Target, the DNA mismatch repair protein MutT from Candidatus Woesearchaeota: MKYDNPIPTVDLVIEYEDGIVIIERAGTPKGYALPGGHVDYGESTETAAIREAKEETNLDVSNLKLIGVFSDPLRDSRGHRMSIAYSAKGMGELKRGSDAKTVQVYSLDQIPKLAFDHDDILMRYKQNENH

Starting binder, a nanobody (VHH): QVQLQESGGGLVQPGGSLRLSCAASGFTVSDYYMGWFRQAPGKEREFVAASLAKIGATNYADSVKGRFTISTDNAKNTVYLQMNSLNSGDTAVYYCAAQEPGLYGARRASNYDYWGQGTQVTVSS

Modelled complex:
Amino acid sequence: MKYDNPIPTVDLVIEYEDGIVIIERAGTPKGYALPGGHVDYGESTETAAIREAKEETNLDVSNLKLIGVFSDPLRDSRGHRMSIAYSAKGMGELKRGSDAKTVQVYSLDQIPKLAFDHDDILMRYKQNENH
Amino acid sequence: QVQLQESGGGLVQPGGSLRLSCAASGFTVSDYYMGWFRQAPGKEREFVAASLAKIGATNYADSVKGRFTISTDNAKNTVYLQMNSLNSGDTAVYYCAAQEPGLYGARRASNYDYWGQGTQVTVSS
């Protein structure tokens, strides 16, 4: 028998051109979210963050800083998923990934309501800025 | 239309127990985020417990973990909050809430679209 383990994921607060990169989801459920995705077997959460940033936004990210682990069993209505969240600096040309409807840069004051618990991730990111 | 009706509140001595019920109509409780929140006089509404029965998941505020248990009875379309080892800090109006599962999580009151009218729980010596 296999254990029923939560699925590990990563999400990123990517700093790019004086704002934060936000994606609009193409699939169901619809809405706005931080770039992110599953951690693949055999990769670290840092490697997953870099890979997902490239896949979702075409950006190369550096200066990864851990925001926290967001592990509420109810954070995702599709099933039990936990998120290891990072902030990062993005470089390159911003382009949407195949799974996103759009990708845009928002100032912190203009970010729309985010999916899942991503507003909690953003709140902790803001607290860590200590400005 | 969606309706939630809490019951089971009352006066109880410290260390005692109460069971709150939330009868729902207009939707199936196992398909929704079902939450319990509470509000003491002069304080903000705070998260107590939530469940999404279709994925077998629950979560509790740290202040009630180990003392309170959320559960569902699908046949009665009802959600319960069993409250044990009650203390004066648990005195509040308790609200049942429901959110159709989608993009948003279960811990923030602002994510819930449907609310009951509340039931008073008073813990006094």

The site is made of loops. The nanobody's CDR1 and CDR2 meet the target's stretch from Asp72 to Gly79, while CDR3 reaches across to target residues around Pro29 and from Lys113 to Asp120. Numbering is sequential along each chain and follows no antibody scheme. All structures and effects on binding described here come from computation, not experiment. Each variant is built on the best design so far, the baseline, and compared with it.

The first variant combines Leu52Ala and Asn59Leu in CDR2. Leu52 rests against the target's Ser77, while Asn59 hydrogen-bonds to target Asp72 and touches target Leu74. Predicted binding is weaker, and the baseline stays. No reliable pose emerges, but leucine cannot make asparagine's side-chain hydrogen bond and alanine offers less surface, so either could contribute.

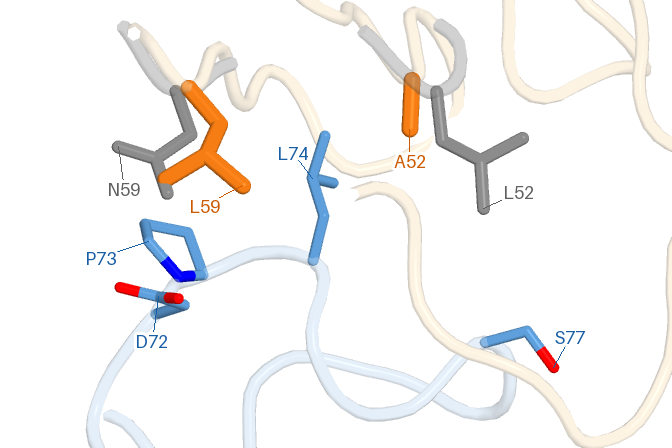
Asn59Leu and Leu52Ala near target Asp72, Leu74 and Ser77, with old side chains in gray, new ones in orange and target residues in blue. The close-ups each come from a single predicted structure, whose polar contacts are dashed; the discussion ignores those that don't recur across predictions.

Leu103Ser changes a CDR3 residue that lies against the target's Arg25, Pro29, Gly31 and Ala115 and shares a backbone hydrogen bond with its Phe116. The result is a predicted gain. Serine gives up the packing, keeps the backbone bond and adds a hydrogen bond to the backbone of target Lys30. This loop probably suits a small polar partner better than a greasy one. Ser103 joins the baseline.

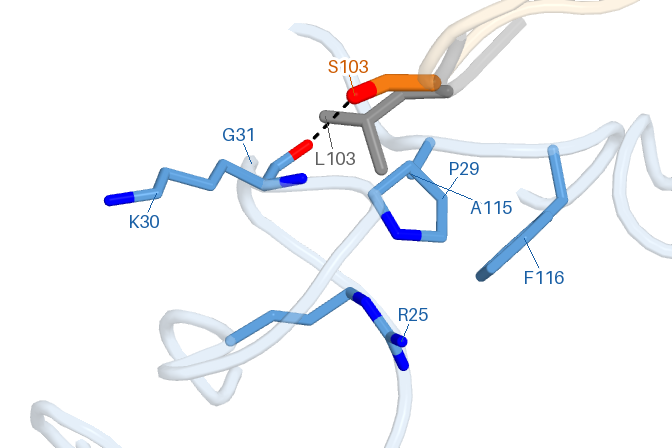
Leu103Ser among target Arg25, Pro29, Lys30, Gly31, Ala115 and Phe116.

Next come Tyr33Phe, Leu52Ile and Ile55Trp. In CDR1, Tyr33 presses on the target's Leu74 and Ser77 and hydrogen-bonds to their backbone. Leu52 also meets target Ser77, and Ile55 covers target Gly79. The predicted loss is large, with no dependable placement of the nanobody. Removing the tyrosine hydroxyl is a plausible cause, though the reshaped CDR2 side chains may also fit poorly.

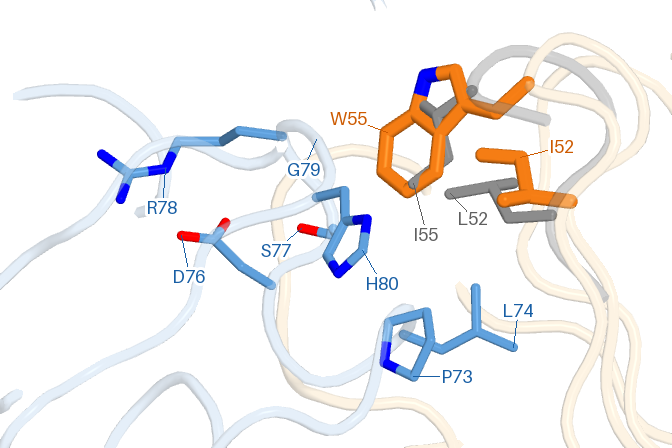
Ile55Trp and Leu52Ile beside the target loop containing Leu74, Ser77 and Gly79.

Ser51Lys and Thr58Gln alter CDR2 residues that only graze the target, the first at Leu74 and the second at Pro73 and Leu74. The pair outperforms the baseline in silico and is carried forward. The new side chains remain just as peripheral, and the binder's Asn59 loses its contact with target Leu74, so the contacts do not explain the gain.

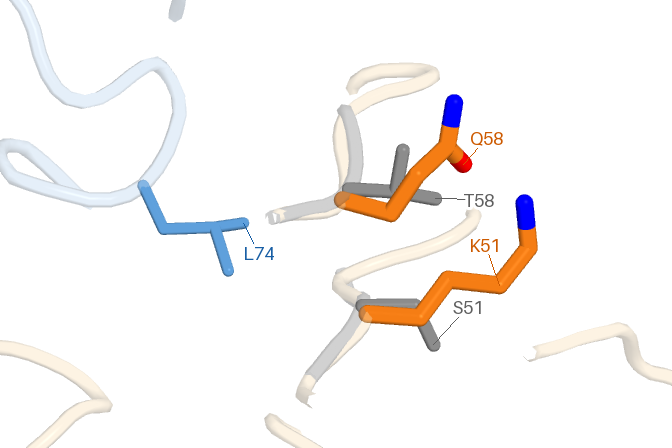
Thr58Gln and Ser51Lys near target Leu74.

The next variant carries Gly56Arg, Gln58Tyr and Ser110Asp. Neither Gly56 in CDR2 nor Ser110 in CDR3 has a lasting contact with the target, and Gln58 only brushes it. The predicted effect is positive, and all three enter the baseline. Arg56 forms a salt bridge with the target's Asp4, while Tyr58 stays marginal and Asp110 finds no partner. The new charge pair is the likeliest reason, although it is not tested alone.

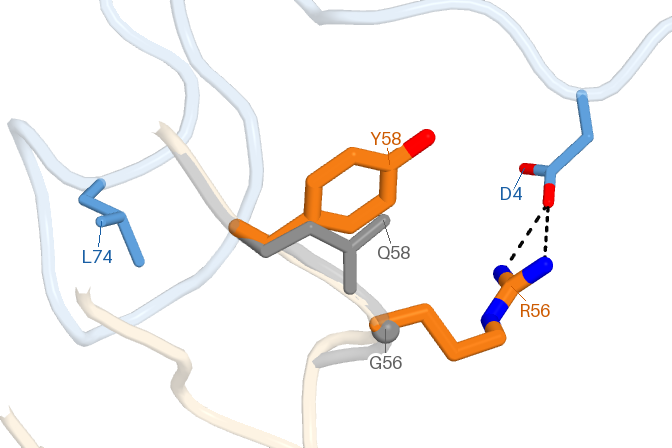
Gln58Tyr and Gly56Arg with target Asp4 and Leu74.

Lys51Pro and Arg56Lys change a residue at the fringe of target Leu74 and the arginine paired with target Asp4. Predicted binding is much weaker, and the complex has no convincing arrangement. Proline may distort the strand leading into CDR2, and the shorter lysine may fail to hold the salt bridge.

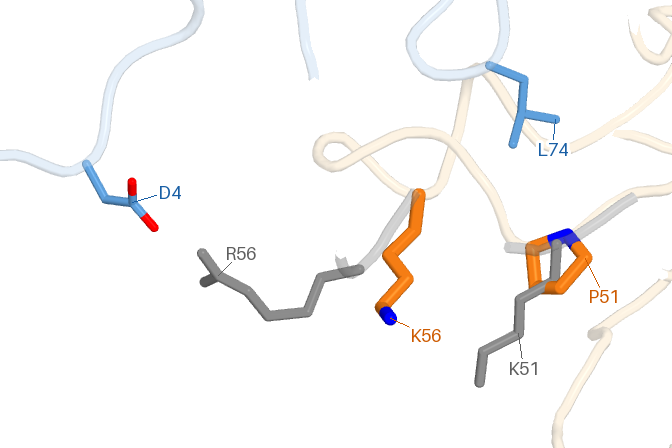
Arg56Lys and Lys51Pro, laid onto the earlier design's pose, with target Asp4 and Leu74.

Tyr33Trp, Ala50Asp and Ser103Gly span all three CDRs. Tyr33 bonds to the backbone of target Leu74 and Ser77, Ala50 skims that leucine, and Ser103 bonds to target Lys30 and Phe116. This combination is expected to reduce affinity sharply. Its contacts are uncertain, but it removes hydroxyls suited to the target's backbone and puts a charge near a hydrophobic side chain, any of which could hurt.

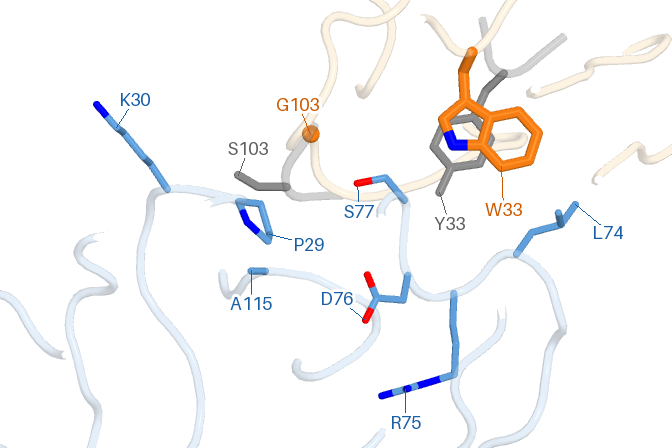
Tyr33Trp and Ser103Gly with target Pro29, Lys30, Leu74 and Ser77.

Tyr33Asn changes only the tyrosine lying on target Leu74 and Ser77. The variant underperforms badly in silico and yields no trustworthy pose. Here the loss can be assigned to one position. Asparagine can form hydrogen bonds, but it probably lacks both the reach to make these ones and the ring's broad packing surface.

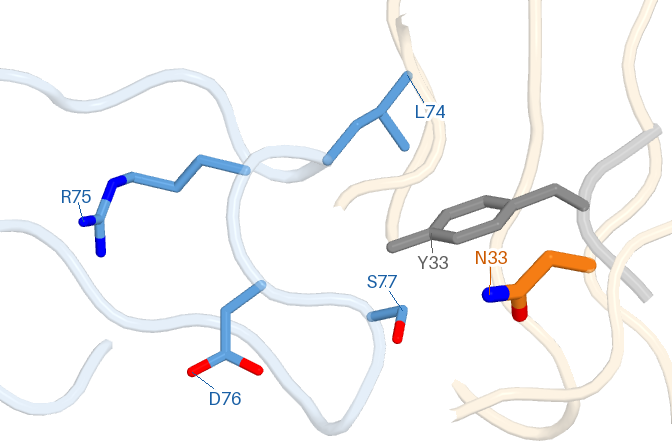
Tyr33Asn beside target Leu74, Arg75, Asp76 and Ser77.

Ile55Val, Arg56Lys and Tyr104Ala each shorten a side chain. Ile55 touches target Gly79, Arg56 pairs with target Asp4, and Tyr104 in CDR3 lies along the target's Lys113, Leu114 and Ala115. A large predicted loss follows. Val55 still reaches Gly79, and the binder's Ser103 picks up a contact with target Ala115, but Lys56 and Ala104 have no stable hold on the target. The missing salt bridge and aromatic packing are the likely costs, in unknown proportions.

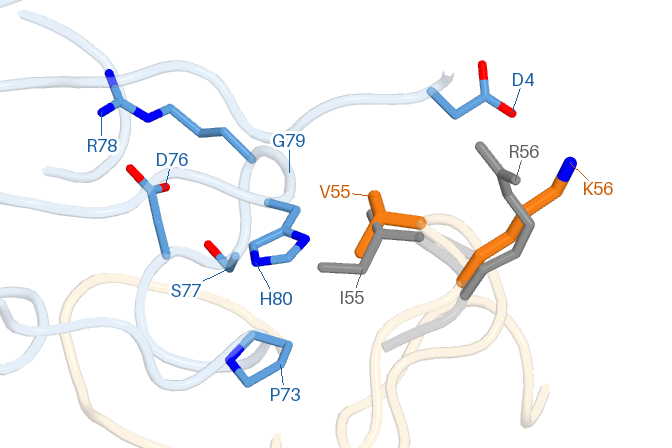
Ile55Val and Arg56Lys with target Asp4 and the loop around Gly79.

Ile55Asn and Ala57Val replace the CDR2 residues that sit on target Gly79 and on target Pro73 and Leu74, respectively. The predicted effect is strongly negative, and the binding geometry is unresolved. A polar amide may be a poor replacement for isoleucine's nonpolar surface, and branched valine may crowd a space that fits a methyl group.

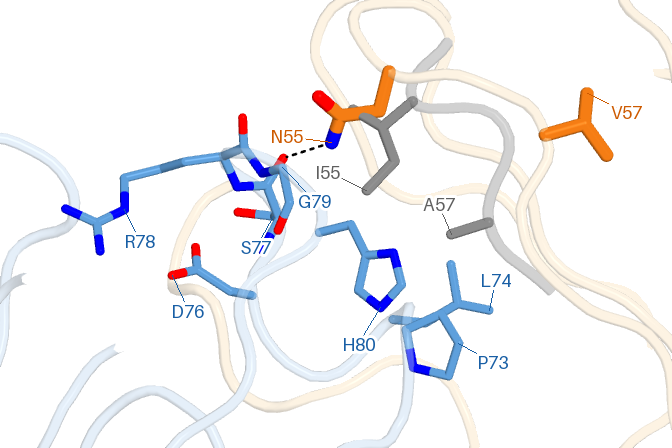
Ile55Asn and Ala57Val near target Pro73, Leu74 and Gly79.

In CDR3, Pro101Phe comes with Gly102Ser. Pro101 makes only glancing contact with target Ser77, to which Gly102 hydrogen-bonds through its backbone. The pair is expected to reduce affinity. Ser102 preserves the bond, while Phe101 finds nothing to rest on in the target. The contacts change little, so the cost may lie in the loop shape that proline and glycine support.

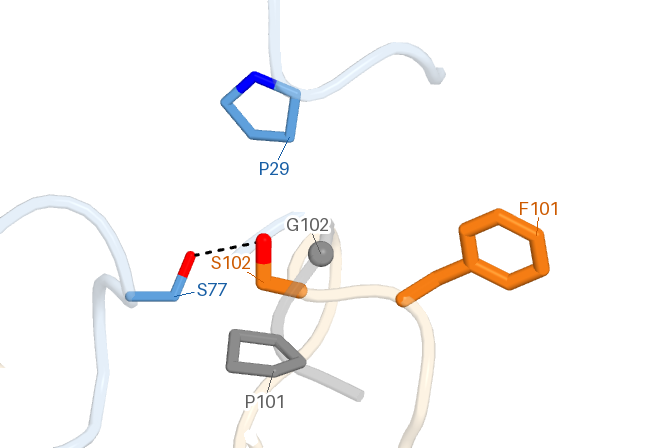
Gly102Ser and Pro101Phe with target Pro29 and Ser77.

Lys51Phe and Leu52Val alter neighbors in CDR2, one hardly reaching target Leu74 and the other leaning on target Ser77. Predicted binding is far weaker, with no well-defined complex to inspect. Valine may be too short to keep leucine's contact, or the new ring may disturb the base of CDR2.

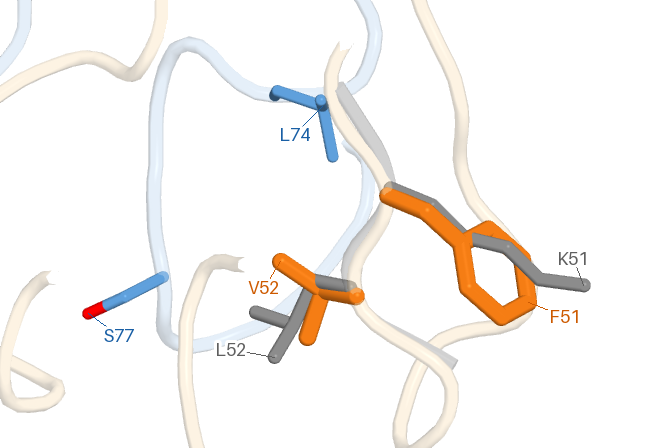
Leu52Val and Lys51Phe near target Leu74 and Ser77.

Gly102Arg and Ser103Ala change the glycine bonded to target Ser77 and the serine bonded to target Lys30 and Phe116. The variant underperforms in silico. The bonds made by the binder's backbone survive, and Ala103 touches target Ala115, but the bond to Lys30 disappears. That fits a useful role for the serine hydroxyl, though replacing glycine may carry its own cost.

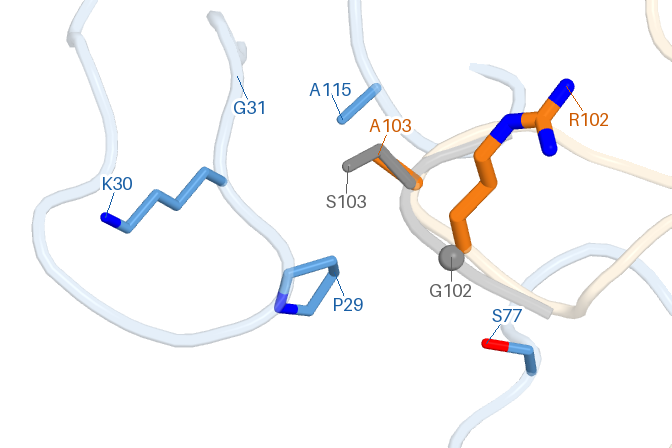
Ser103Ala and Gly102Arg with target Pro29, Lys30, Ser77 and Ala115.

Asn59Tyr replaces the CDR2 residue that touches and hydrogen-bonds to target Asp72. On its own it brings a large predicted loss, and the nanobody cannot be placed with confidence. Tyrosine is probably too long to bond from the same position. Together with the earlier variant containing Asn59Leu, this suggests that a compact polar side chain suits the spot.

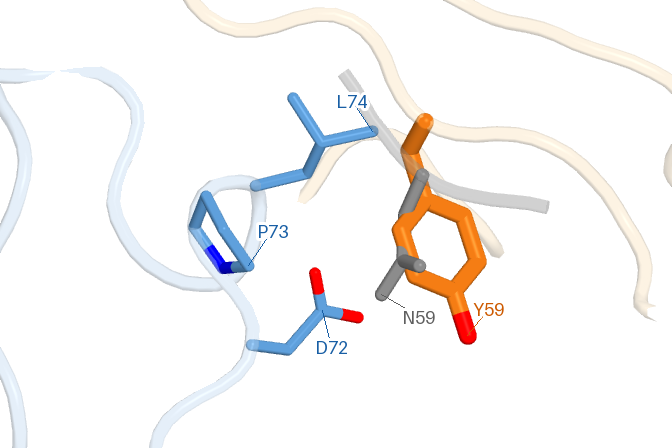
Asn59Tyr beside target Asp72, Pro73 and Leu74.

Ile55Asp, Ala57Val and Ser103Trp involve both sides of the site. The old CDR2 residues contact the target's Gly79, Pro73 and Leu74, and the serine bonds to its Lys30 and Phe116. The predicted effect is heavily negative. Without a credible pose the cause stays open: candidates are a charge at a nonpolar contact, crowding at position 57, and a bulky ring in place of a small hydroxyl.

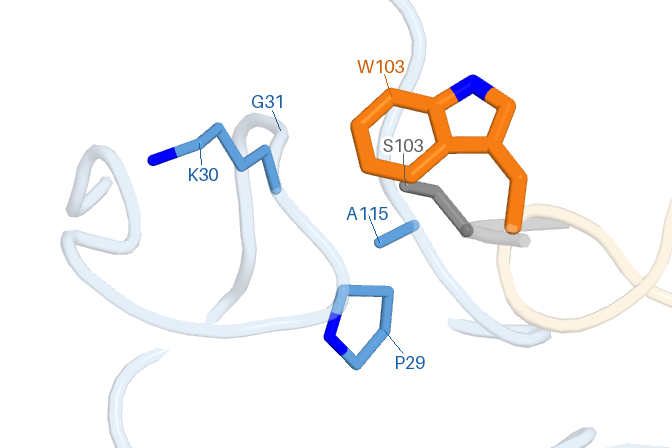
Ser103Trp, laid onto the earlier design's pose, with target Pro29, Lys30, Gly31 and Ala115.

Tyr33Arg and Tyr104Asn exchange the ring on target Leu74 and Ser77 and the ring along target Lys113 to Ala115. Affinity is expected to fall steeply, and no clear binding mode remains. Neither replacement is likely to reproduce tyrosine's packing, although the change at position 33 might be enough to explain the loss.

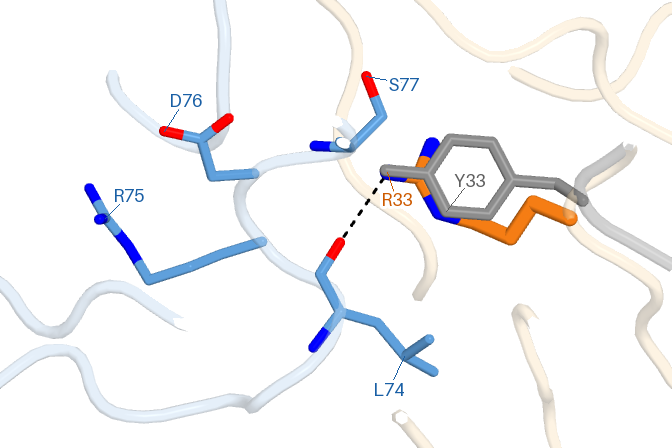
Tyr33Arg beside target Leu74, Arg75, Asp76 and Ser77.

Arg56Lys, Gly102Ala and Gly105Phe change the partner of target Asp4, the glycine bonded to target Ser77, and a CDR3 glycine that just skirts target Leu74 and Phe116. The outcome is a predicted loss. Phe105 nestles against the target's Asp72, Leu74, Arg75, Asp117 and Asp120 and makes a backbone hydrogen bond with its Phe116. Ala102 keeps its bond, and the binder's Ile55 and Ser103 gain contacts with target Ser77 and Pro29, respectively. However, Lys56 again lacks the salt bridge. That loss, or the cost of covering charged groups with a nonpolar ring, may outweigh the added packing.

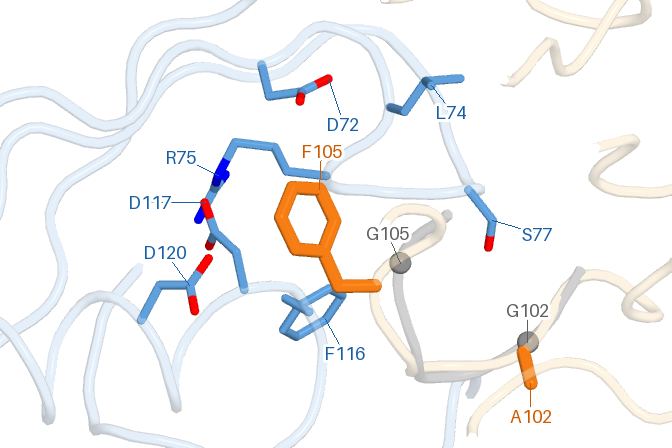
Gly105Phe and Gly102Ala with target Asp72, Leu74, Arg75, Ser77, Phe116, Asp117 and Asp120.

The best design overall carries Ser51Lys, Gly56Arg, Thr58Tyr, Leu103Ser and Ser110Asp: QVQLQESGGGLVQPGGSLRLSCAASGFTVSDYYMGWFRQAPGKEREFVAAKLAKIRAYNYADSVKGRFTISTDNAKNTVYLQMNSLNSGDTAVYYCAAQEPGSYGARRADNYDYWGQGTQVTVSS

Its predicted binding is much stronger than that of the starting nanobody, and confidence in its modelled interface is moderate.

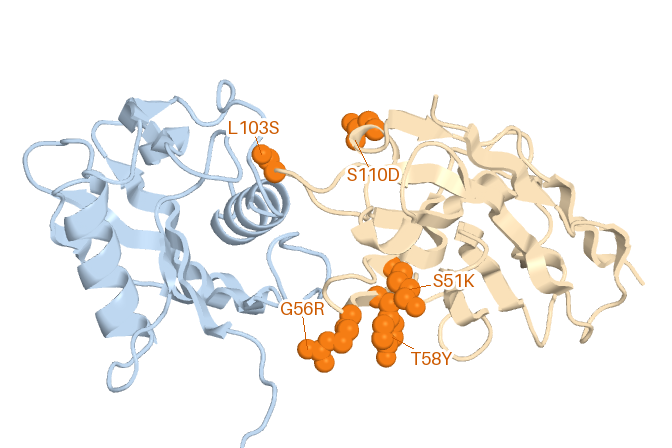
The whole final complex, with the target in pale blue, the binder in pale orange and the side chains that differ from the start as orange spheres.

Against this target, the predictions favor a binder that hydrogen-bonds to loop backbone and packs closely around those bonds. On the binder, the clearest preferences come from single substitutions: tyrosine at 33 for target Leu74 and Ser77, compact asparagine at 59 for target Asp72, and small, polar serine at 103 for target Lys30.

Combined substitutions give more tentative support to arginine at 56, which reaches target Asp4 where lysine does not, and to tyrosine at 104 along target Lys113 to Ala115. They also favor keeping the binder's nonpolar Leu52, Ile55 and Ala57, along with Pro101 and Gly102 in CDR3. The predictions argue against removing the hydroxyls that meet the target's backbone, putting large rings where small residues already fit, and assuming that added contacts make a better design.